# Designing a minibinder against Halorubrum dUTPase

The surface this binder covers on deoxyuridine 5'-triphosphate nucleotidohydrolase (dUTPase) from Halorubrum is built largely from strands and loops, with a small helical portion. It mixes aromatic and aliphatic side chains with polar and charged ones.

Target sequence: MFDSGARVAAALEGGDADLDDEQRQPNGVDLTVGAVFEQTEPGAVRRDGKRVGEREEIEPEDGAYRLDAGTYVVRYGEPVRIPDERIGFVLPRSTLLRNSCTLDTAVWDAGYEGVGEGRLDVGHPIEIEPGARIAQLVLARADHDGTYDGTYQGERL

Starting binder, 68 residues: NNYRELSPEQMAAMREMLRIYGRLQLDDGDMQDVLEEFLELFLEYLQDGISASEFIRAVEEVAAARAQ

Backbone model:
Amino acid sequence: MFDSGARVAAALEGGDADLDDEQRQPNGVDLTVGAVFEQTEPGAVRRDGKRVGEREEIEPEDGAYRLDAGTYVVRYGEPVRIPDERIGFVLPRSTLLRNSCTLDTAVWDAGYEGVGEGRLDVGHPIEIEPGARIAQLVLARADHDGTYDGTYQGERL
Amino acid sequence: NNYRELSPEQMAAMREMLRIYGRLQLDDGDMQDVLEEFLELFLEYLQDGISASEFIRAVEEVAAARAQ
């Protein structure tokens, strides 16, 4: 069973999100683009060490991110807060999928609080404005007895 | 606390679900309804109520019923 969008919005606003009316949907809350990053240096995976390549924030040009095919990281514009007895999913909006893009989805357990990021795969060039709605947060009711325990708080993808 | 990584198998199943979802050409209301059905199936899969193969088959059946 899923919460109404009004209940999802109330949960986020209790955690300091400031939502526009258009973000409030019948079954969830749309999340916006807050920032876009691309990796600018190679990483390394070695038998005795690793290095994550550096990333840089992309600046919009004429009010939009104009993204060629490639992989990016999106930081959402809203802090999220997952209430007790809930699991959160952040899923790409259908418009993003229909434009040959996708976002990696995570499962967010009760008590998660923070600004999320997602890996954006761009399959064909796209224009995205800062503040555009690209994903939707939905909250499902969950019995914790039936779910995995093994969560890394604060770990970045 | 509470950020859970999906296993590689679970992530692959989620990506296949999203691939199927993205090919649907329905109005926004119907797309939202389908997404909710898909996510209920995915929760059942995460709770070991169905296998990955059963999950994808069920997703394909929902999509086929809606693609008219």

All structures here are predictions, and every change in binding is a computational model's estimate rather than a measurement. Each step mutates the best binder so far, called the incumbent, and is compared with it.

## Step 1: Y3V/Y21R

Problem: What happens when two binder tyrosines become valine in the N-terminal loop and arginine in helix 1?

Solution: Predicted affinity is higher, and Y3V/Y21R becomes the incumbent. The starting binder cannot be placed reliably, whereas Val3 now rests against target Trp108 and Tyr112, aromatic partners that suit a compact nonpolar side chain. Arg21 has no consistent partner, though either mutation could be responsible.

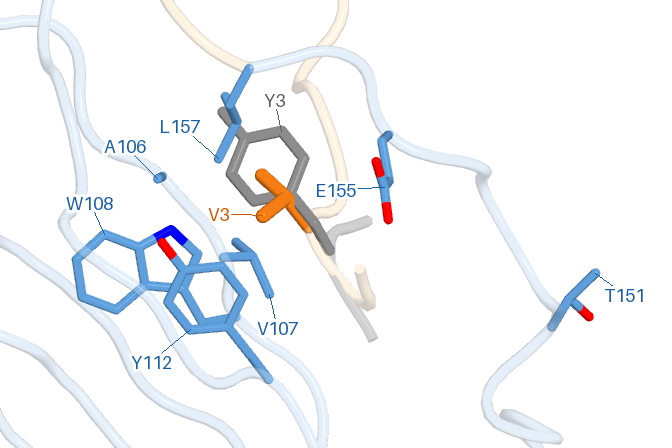
Y3V near target Trp108 and Tyr112, with the old side chain gray, the new one orange and target residues blue. In every panel, a dashed line is a polar contact in that particular model; the text goes by what most predictions agree on, which may be fewer bonds.

## Step 2: L18Q/E36L

Problem: How does the binder fare with a polar glutamine in helix 1 and a nonpolar leucine in helix 2?

Solution: L18Q/E36L gives much higher predicted affinity and is carried forward. Gln18 keeps leucine's contact with target Pro92 and adds Leu97. Where Glu36 touched only target Phe2, Leu36 also reaches Asn27 and Val138, a largely nonpolar patch that plausibly prefers an uncharged partner.

The binder also shifts. Its Arg21 hydrogen-bonds to the backbone of target Pro92, its Leu24 backbone bonds to target Arg98, and its Arg4 meets target Asp109. Some contacts disappear, including binder Arg15's salt bridge to target Asp121.

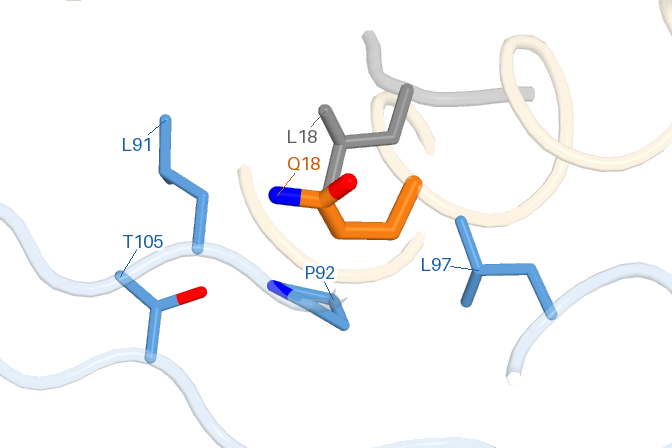
L18Q beside target Leu91, Pro92, Leu97 and Thr105.

## Step 3: L24Q/L36R

Problem: What if binder Leu24, between the helices, becomes glutamine and Leu36 becomes arginine?

Solution: Predicted affinity is about the same with L24Q/L36R, so the incumbent stays. Gln24 preserves the bond to target Arg98, which uses the binder's backbone. Arg36 loses target Phe2 and Val138, but new hydrogen bonds, including those from binder Gln32 to target Asn27, may compensate.

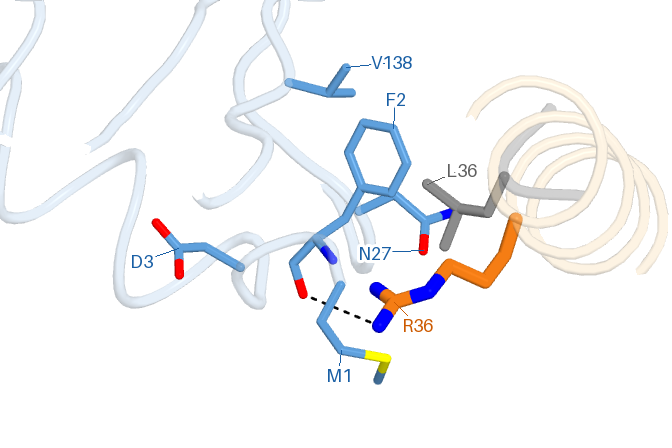
L36R with target Phe2, Asn27 and Val138.

## Step 4: R4N/L24K

Problem: What follows from removing a positive charge at binder loop position 4 and adding one at 24?

Solution: R4N/L24K has far lower predicted affinity and is discarded. Arg4 paired backbones with target Val107 and formed a salt bridge with Asp109, while Asn4 only grazes Val107. Lys24 loses the bond to target Arg98. Two attachments loosen together, so their costs cannot be separated.

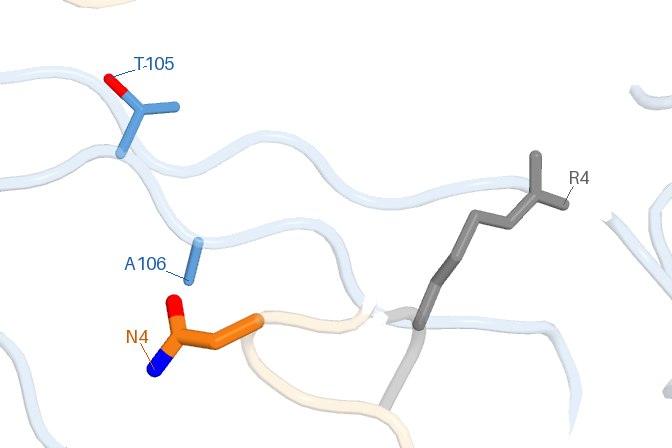
R4N near target Thr105 and Ala106, with the old binder laid onto the new pose.

## Step 5: E37Q/L43I

Problem: Do two conservative mutations in helix 2, glutamate to glutamine and leucine to isoleucine, matter?

Solution: They do: predicted affinity is higher, and E37Q/L43I joins the incumbent. Ile43 retains leucine's contacts with target Phe2 and Phe89 and adds Tyr148, so its different branching may fit these rings better. Binder position 37 has no persistent target contact before or after, although removing its charge could act indirectly.

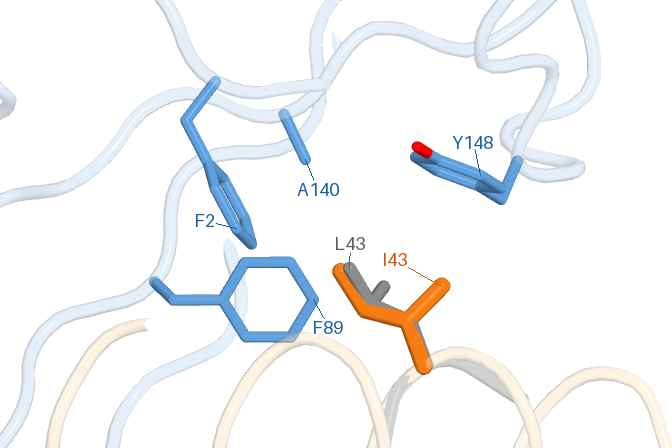
L43I among target Phe2, Phe89, Ala140 and Tyr148.

## Step 6: L39P/E40P

Problem: What do adjacent prolines do in helix 2?

Solution: Predicted affinity is far lower, and L39P/E40P is rejected. Binder Leu39 lay against target Phe2, Phe89 and Val138, and binder Glu40 against that same Phe2. Now no reliable bound arrangement emerges. Proline lacks the amide hydrogen that helices rely on, so the pair probably disrupts this one.

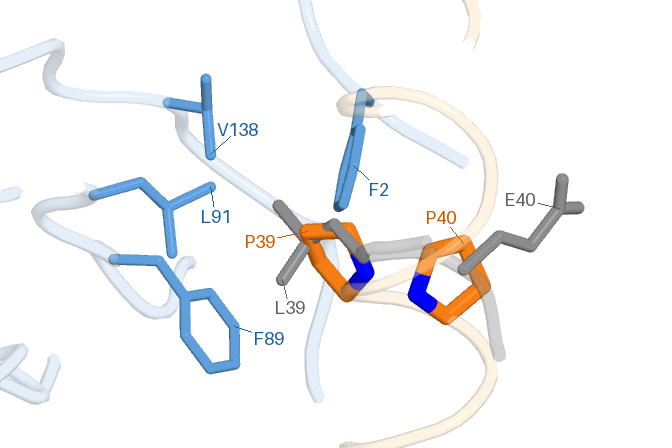
L39P/E40P with target Phe2, Phe89, Leu91 and Val138.

## Step 7: R21H/Q25N

Problem: How do shorter polar side chains perform in helix 1 and the following loop?

Solution: With R21H/Q25N, predicted affinity is much lower, and the incumbent stands. His21 loses arginine's hydrogen bond to the backbone of target Pro92, perhaps for lack of reach. Asn25 gives up a faint contact with target Arg98, and helix 2 sheds some packing on target Phe2 and Val138.

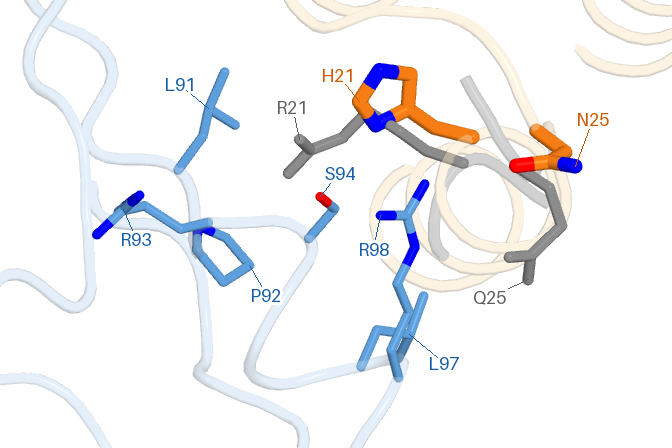
R21H/Q25N near target Pro92, Leu97 and Arg98.

## Step 8: R4P/L6E

Problem: What comes of placing proline and glutamate in the N-terminal loop?

Solution: Far lower predicted affinity rules out R4P/L6E. Pro4 loses all of arginine's target contacts, consistent with its having neither a charge nor a backbone hydrogen to donate. Binder Asn2 also lets go of target Asp109 and Ala110. Glu6 still touches target Val107 and adds a hydrogen bond to its backbone, evidently too little compensation.

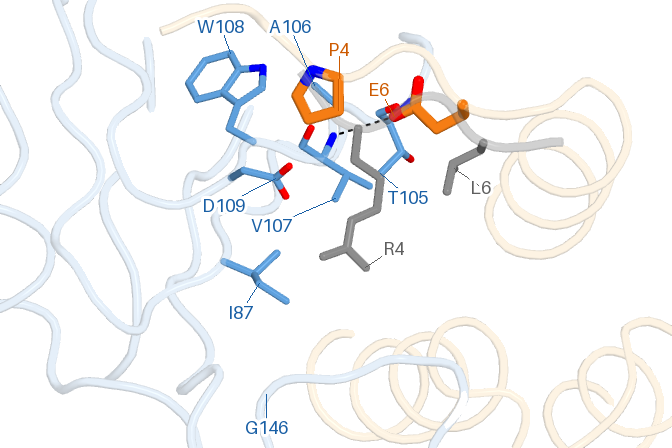
R4P/L6E beside target Val107, Asp109 and Gly146.

## Step 9: N1S/L35V

Problem: What is the effect of trimming the binder's first side chain and a leucine in helix 2?

Solution: N1S/L35V has lower predicted affinity and is dropped. Ser1 loses asparagine's contact with target Tyr112. Val35 still meets target Leu91, but binder Leu36 and Leu46 leave target Val138 and Phe89, respectively, suggesting a less snug helix.

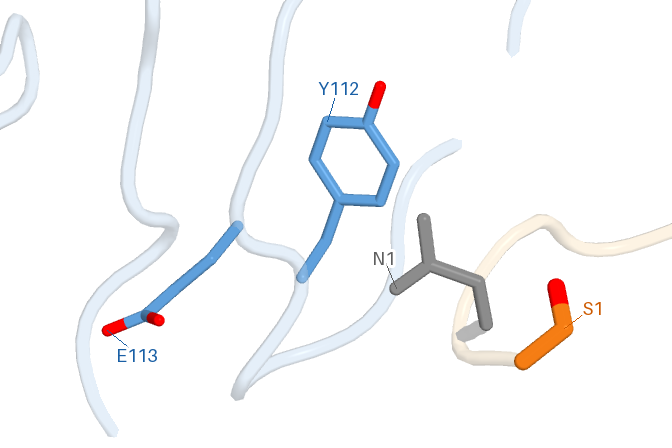
N1S next to target Tyr112 and Glu113.

## Step 10: R4N/Q47I

Problem: How does asparagine at binder position 4 fare alongside isoleucine at 47, in helix 2?

Solution: Predicted affinity is lower, so R4N/Q47I is set aside. This time Asn4 keeps the backbone pairing with target Val107 and hydrogen-bonds to Asp109 and Thr151, but the salt bridge is gone. Ile47 still touches target Tyr148, yet its hydrocarbon side chain cannot reproduce glutamine's bond to that residue's backbone.

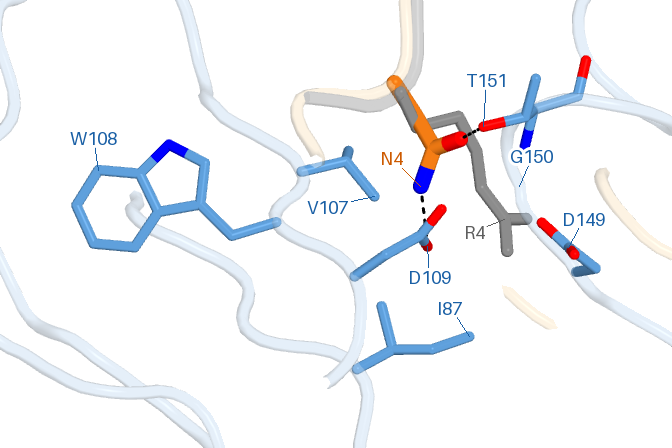
R4N with target Val107, Asp109 and Thr151.

## Step 11: Q18Y/I43F

Problem: What happens when each helix receives an aromatic ring at the interface?

Solution: Q18Y/I43F leaves predicted affinity much lower and is not kept. Tyr18 trades target Leu97 for Leu91 and Thr105, while Phe43 abandons target Phe2, Phe89 and Tyr148 for Ile87. Binder Arg21 and Leu24 lose their hydrogen bonds, so the added bulk may displace the binder.

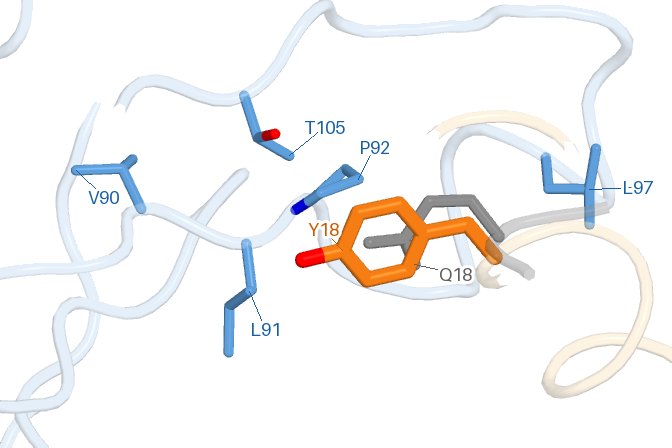
Q18Y among target Leu91, Pro92, Leu97 and Thr105.

## Step 12: R15N/F42Y

Problem: What if helix 1 loses a charge and a ring in helix 2 gains a hydroxyl?

Solution: Predicted affinity is essentially unchanged, and R15N/F42Y is not adopted. Arg15 formed a salt bridge with target Asp104 but also sat near target Arg119, so asparagine may remove an attraction and a repulsion together. Tyr42 rests on target Phe89 as phenylalanine did.

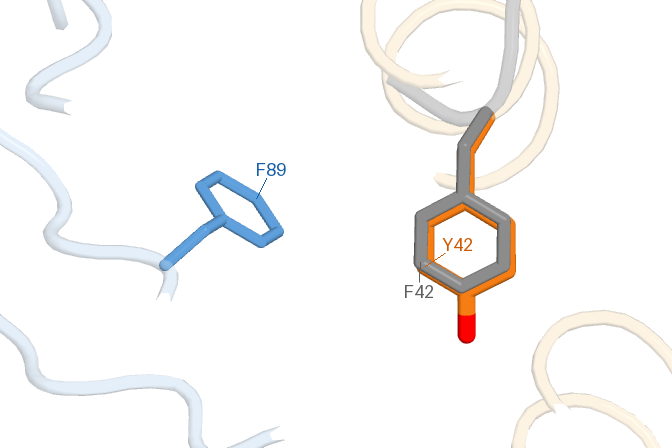
F42Y against target Phe89.

## Step 13: L6Y/L46D

Problem: How does the binder respond when leucines become tyrosine in its N-terminal loop and aspartate in helix 2?

Solution: Predicted affinity is far lower for L6Y/L46D, which is discarded. Leu6 touched target Val107 and Leu46 touched target Phe89, but the variant cannot be docked with confidence. A charge facing a nonpolar ring, or crowding in the loop, could be to blame.

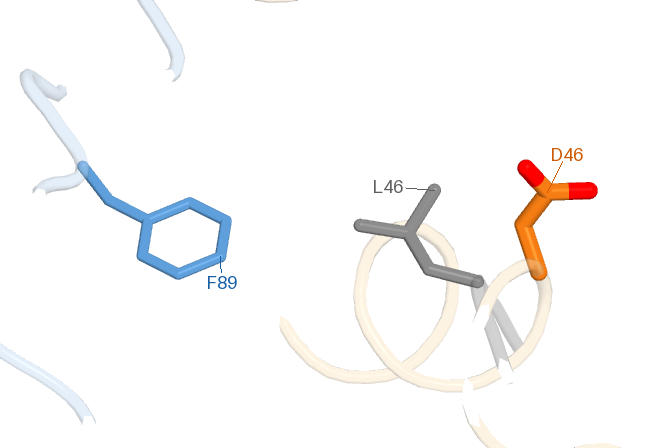
L46D near target Phe89, with the variant laid onto the incumbent's pose.

## Step 14: R4S/L6M

Problem: What do serine and methionine bring to the N-terminal loop?

Solution: R4S/L6M yields lower predicted affinity, leaving the incumbent in place. Ser4 maintains backbone pairing with target Val107 but offers Asp109 a hydrogen bond instead of a salt bridge. Met6 merely brushes target Thr105 and Val107. Both the lost charge and the looser packing may contribute.

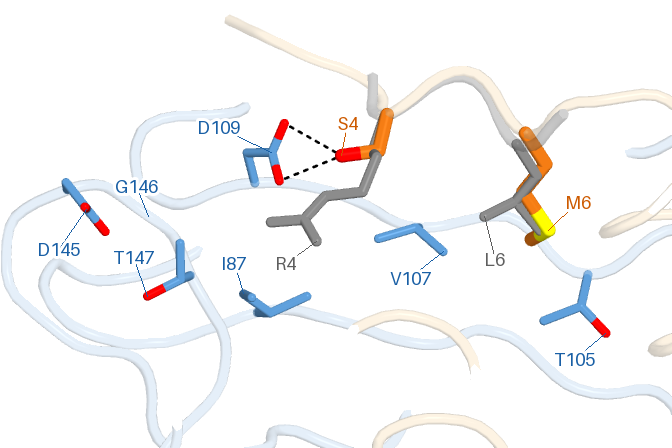
R4S/L6M beside target Thr105, Val107 and Asp109.

## Step 15: N2P/Q47R

Problem: What results from proline at binder loop position 2 and arginine at 47 in helix 2?

Solution: Predicted affinity holds roughly level with N2P/Q47R, and the incumbent remains. Pro2 preserves the backbone bond with target Asp109, presumably through its carbonyl, and the packing on Gly111 and Tyr112. Arg47 leaves target Tyr148, a loss perhaps offset by a new bond from binder Asn1 to the backbone of target Glu113.

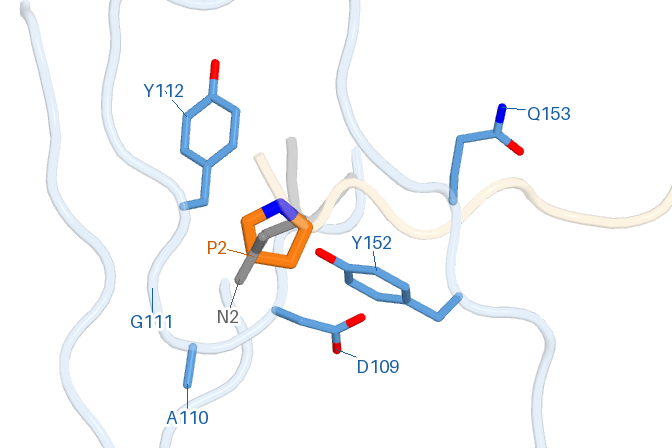
N2P with target Asp109, Ala110, Gly111 and Tyr112.

## Step 16: V3W/I43Y

Problem: How do aromatic rings compare with branched side chains in the N-terminal loop and helix 2?

Solution: Predicted affinity is much lower, and V3W/I43Y is rejected. Trp3 keeps target Trp108 and finds new neighbors but loses Tyr112. Tyr43 keeps target Phe89 and bonds to the Arg141 backbone, but loses Phe2 and Tyr148. As in step 11, a ring at 43 may be too bulky, though neither step tests it alone.

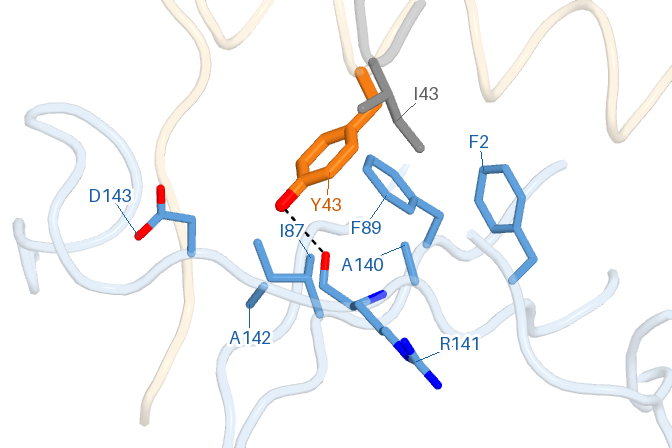
I43Y near target Phe2, Ile87, Phe89 and Arg141.

## Step 17: R21Q/Q47P

Problem: What happens with glutamine at position 21 in helix 1 and proline at 47 in helix 2?

Solution: R21Q/Q47P shows far lower predicted affinity and is dropped. Gln21 touches target Leu97 instead of bonding to Pro92, and Pro47 loses target Tyr148. Fresh contacts from binder Gln18 and Met31 apparently cannot replace these links to the target's backbone, and proline may also distort the helix.

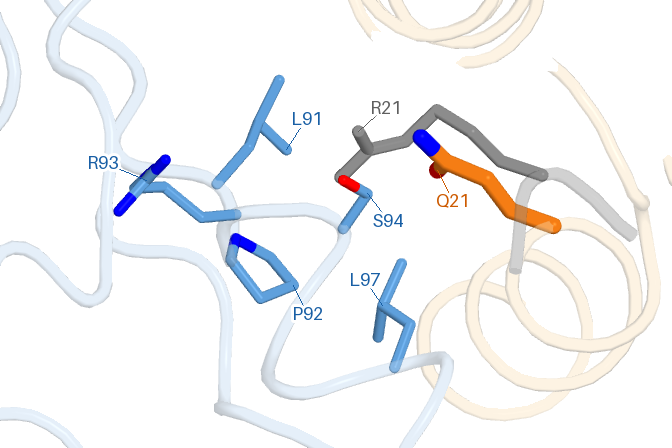
R21Q beside target Pro92, Ser94 and Leu97.

## Step 18: L26Y/Q32N

Problem: What if the loop between the helices gains a tyrosine and a glutamine in helix 2 shortens to asparagine?

Solution: Predicted affinity is much lower, so L26Y/Q32N is not retained. Tyr26 packs more fully on target Arg98 than leucine did. Gln32 touched target Pro26 and hydrogen-bonded to Gln136, whereas Asn32 only skims target Asn27. Shorter reach may matter, but step 3 loses that bond without a net penalty, so the contacts explain this only partly.

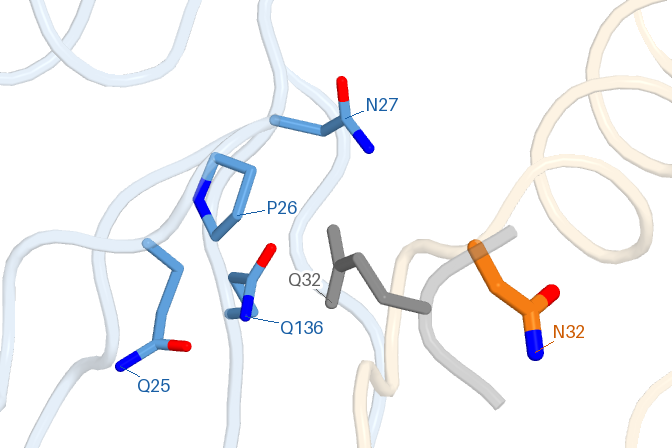
Q32N among target Gln25, Pro26, Asn27 and Gln136.

## The resulting binder: Y3V/L18Q/Y21R/E36L/E37Q/L43I

The best design combines steps 1, 2 and 5. Its interface is modelled with confidence, and its predicted affinity is far higher than the starting binder's.

Final sequence: NNVRELSPEQMAAMREMQRIRGRLQLDDGDMQDVLLQFLELFIEYLQDGISASEFIRAVEEVAAARAQ

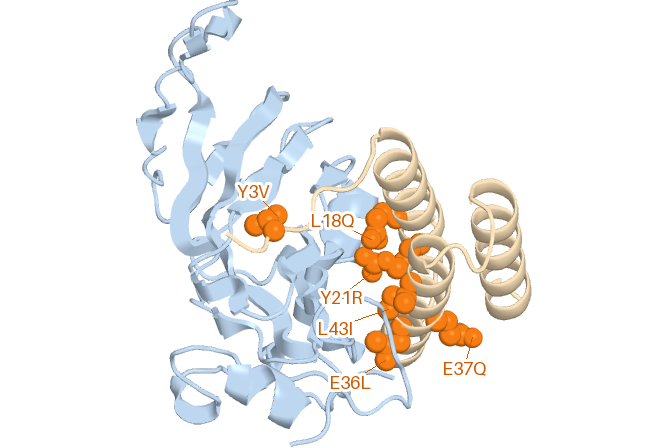
The final complex, with the target pale blue, the binder pale orange and mutated side chains as orange spheres.

## What this target wants from a binder

Because mutations come in pairs, preferences at single positions are inferences. The predictions favor an N-terminal loop whose positions 2 and 4 pair backbones with target Asp109 and Val107. That loop does best with compact valine at 3, arginine at 4 for the salt bridge, and leucine at 6.

They also favor an intact helix 2 with a nonpolar face: binder Leu35, Leu36, Leu39, Phe42, Ile43 and Leu46 cover target Phe2, Phe89, Leu91, Val138 and Tyr148. Long polar side chains suit the edges, where binder Gln18 and Arg21 reach target Pro92, binder Gln32 reaches target Gln136, and binder Gln47 reaches target Tyr148. Binder positions 2, 15, 24, 36, 42 and 47 tolerate certain substitutions.

The predictions disfavor variants with proline in helix 2 or at binder position 4, shorter side chains at 4, 21 or 32, aromatic bulk at 3, 6, 18 or 43, or a negative charge facing target Phe89.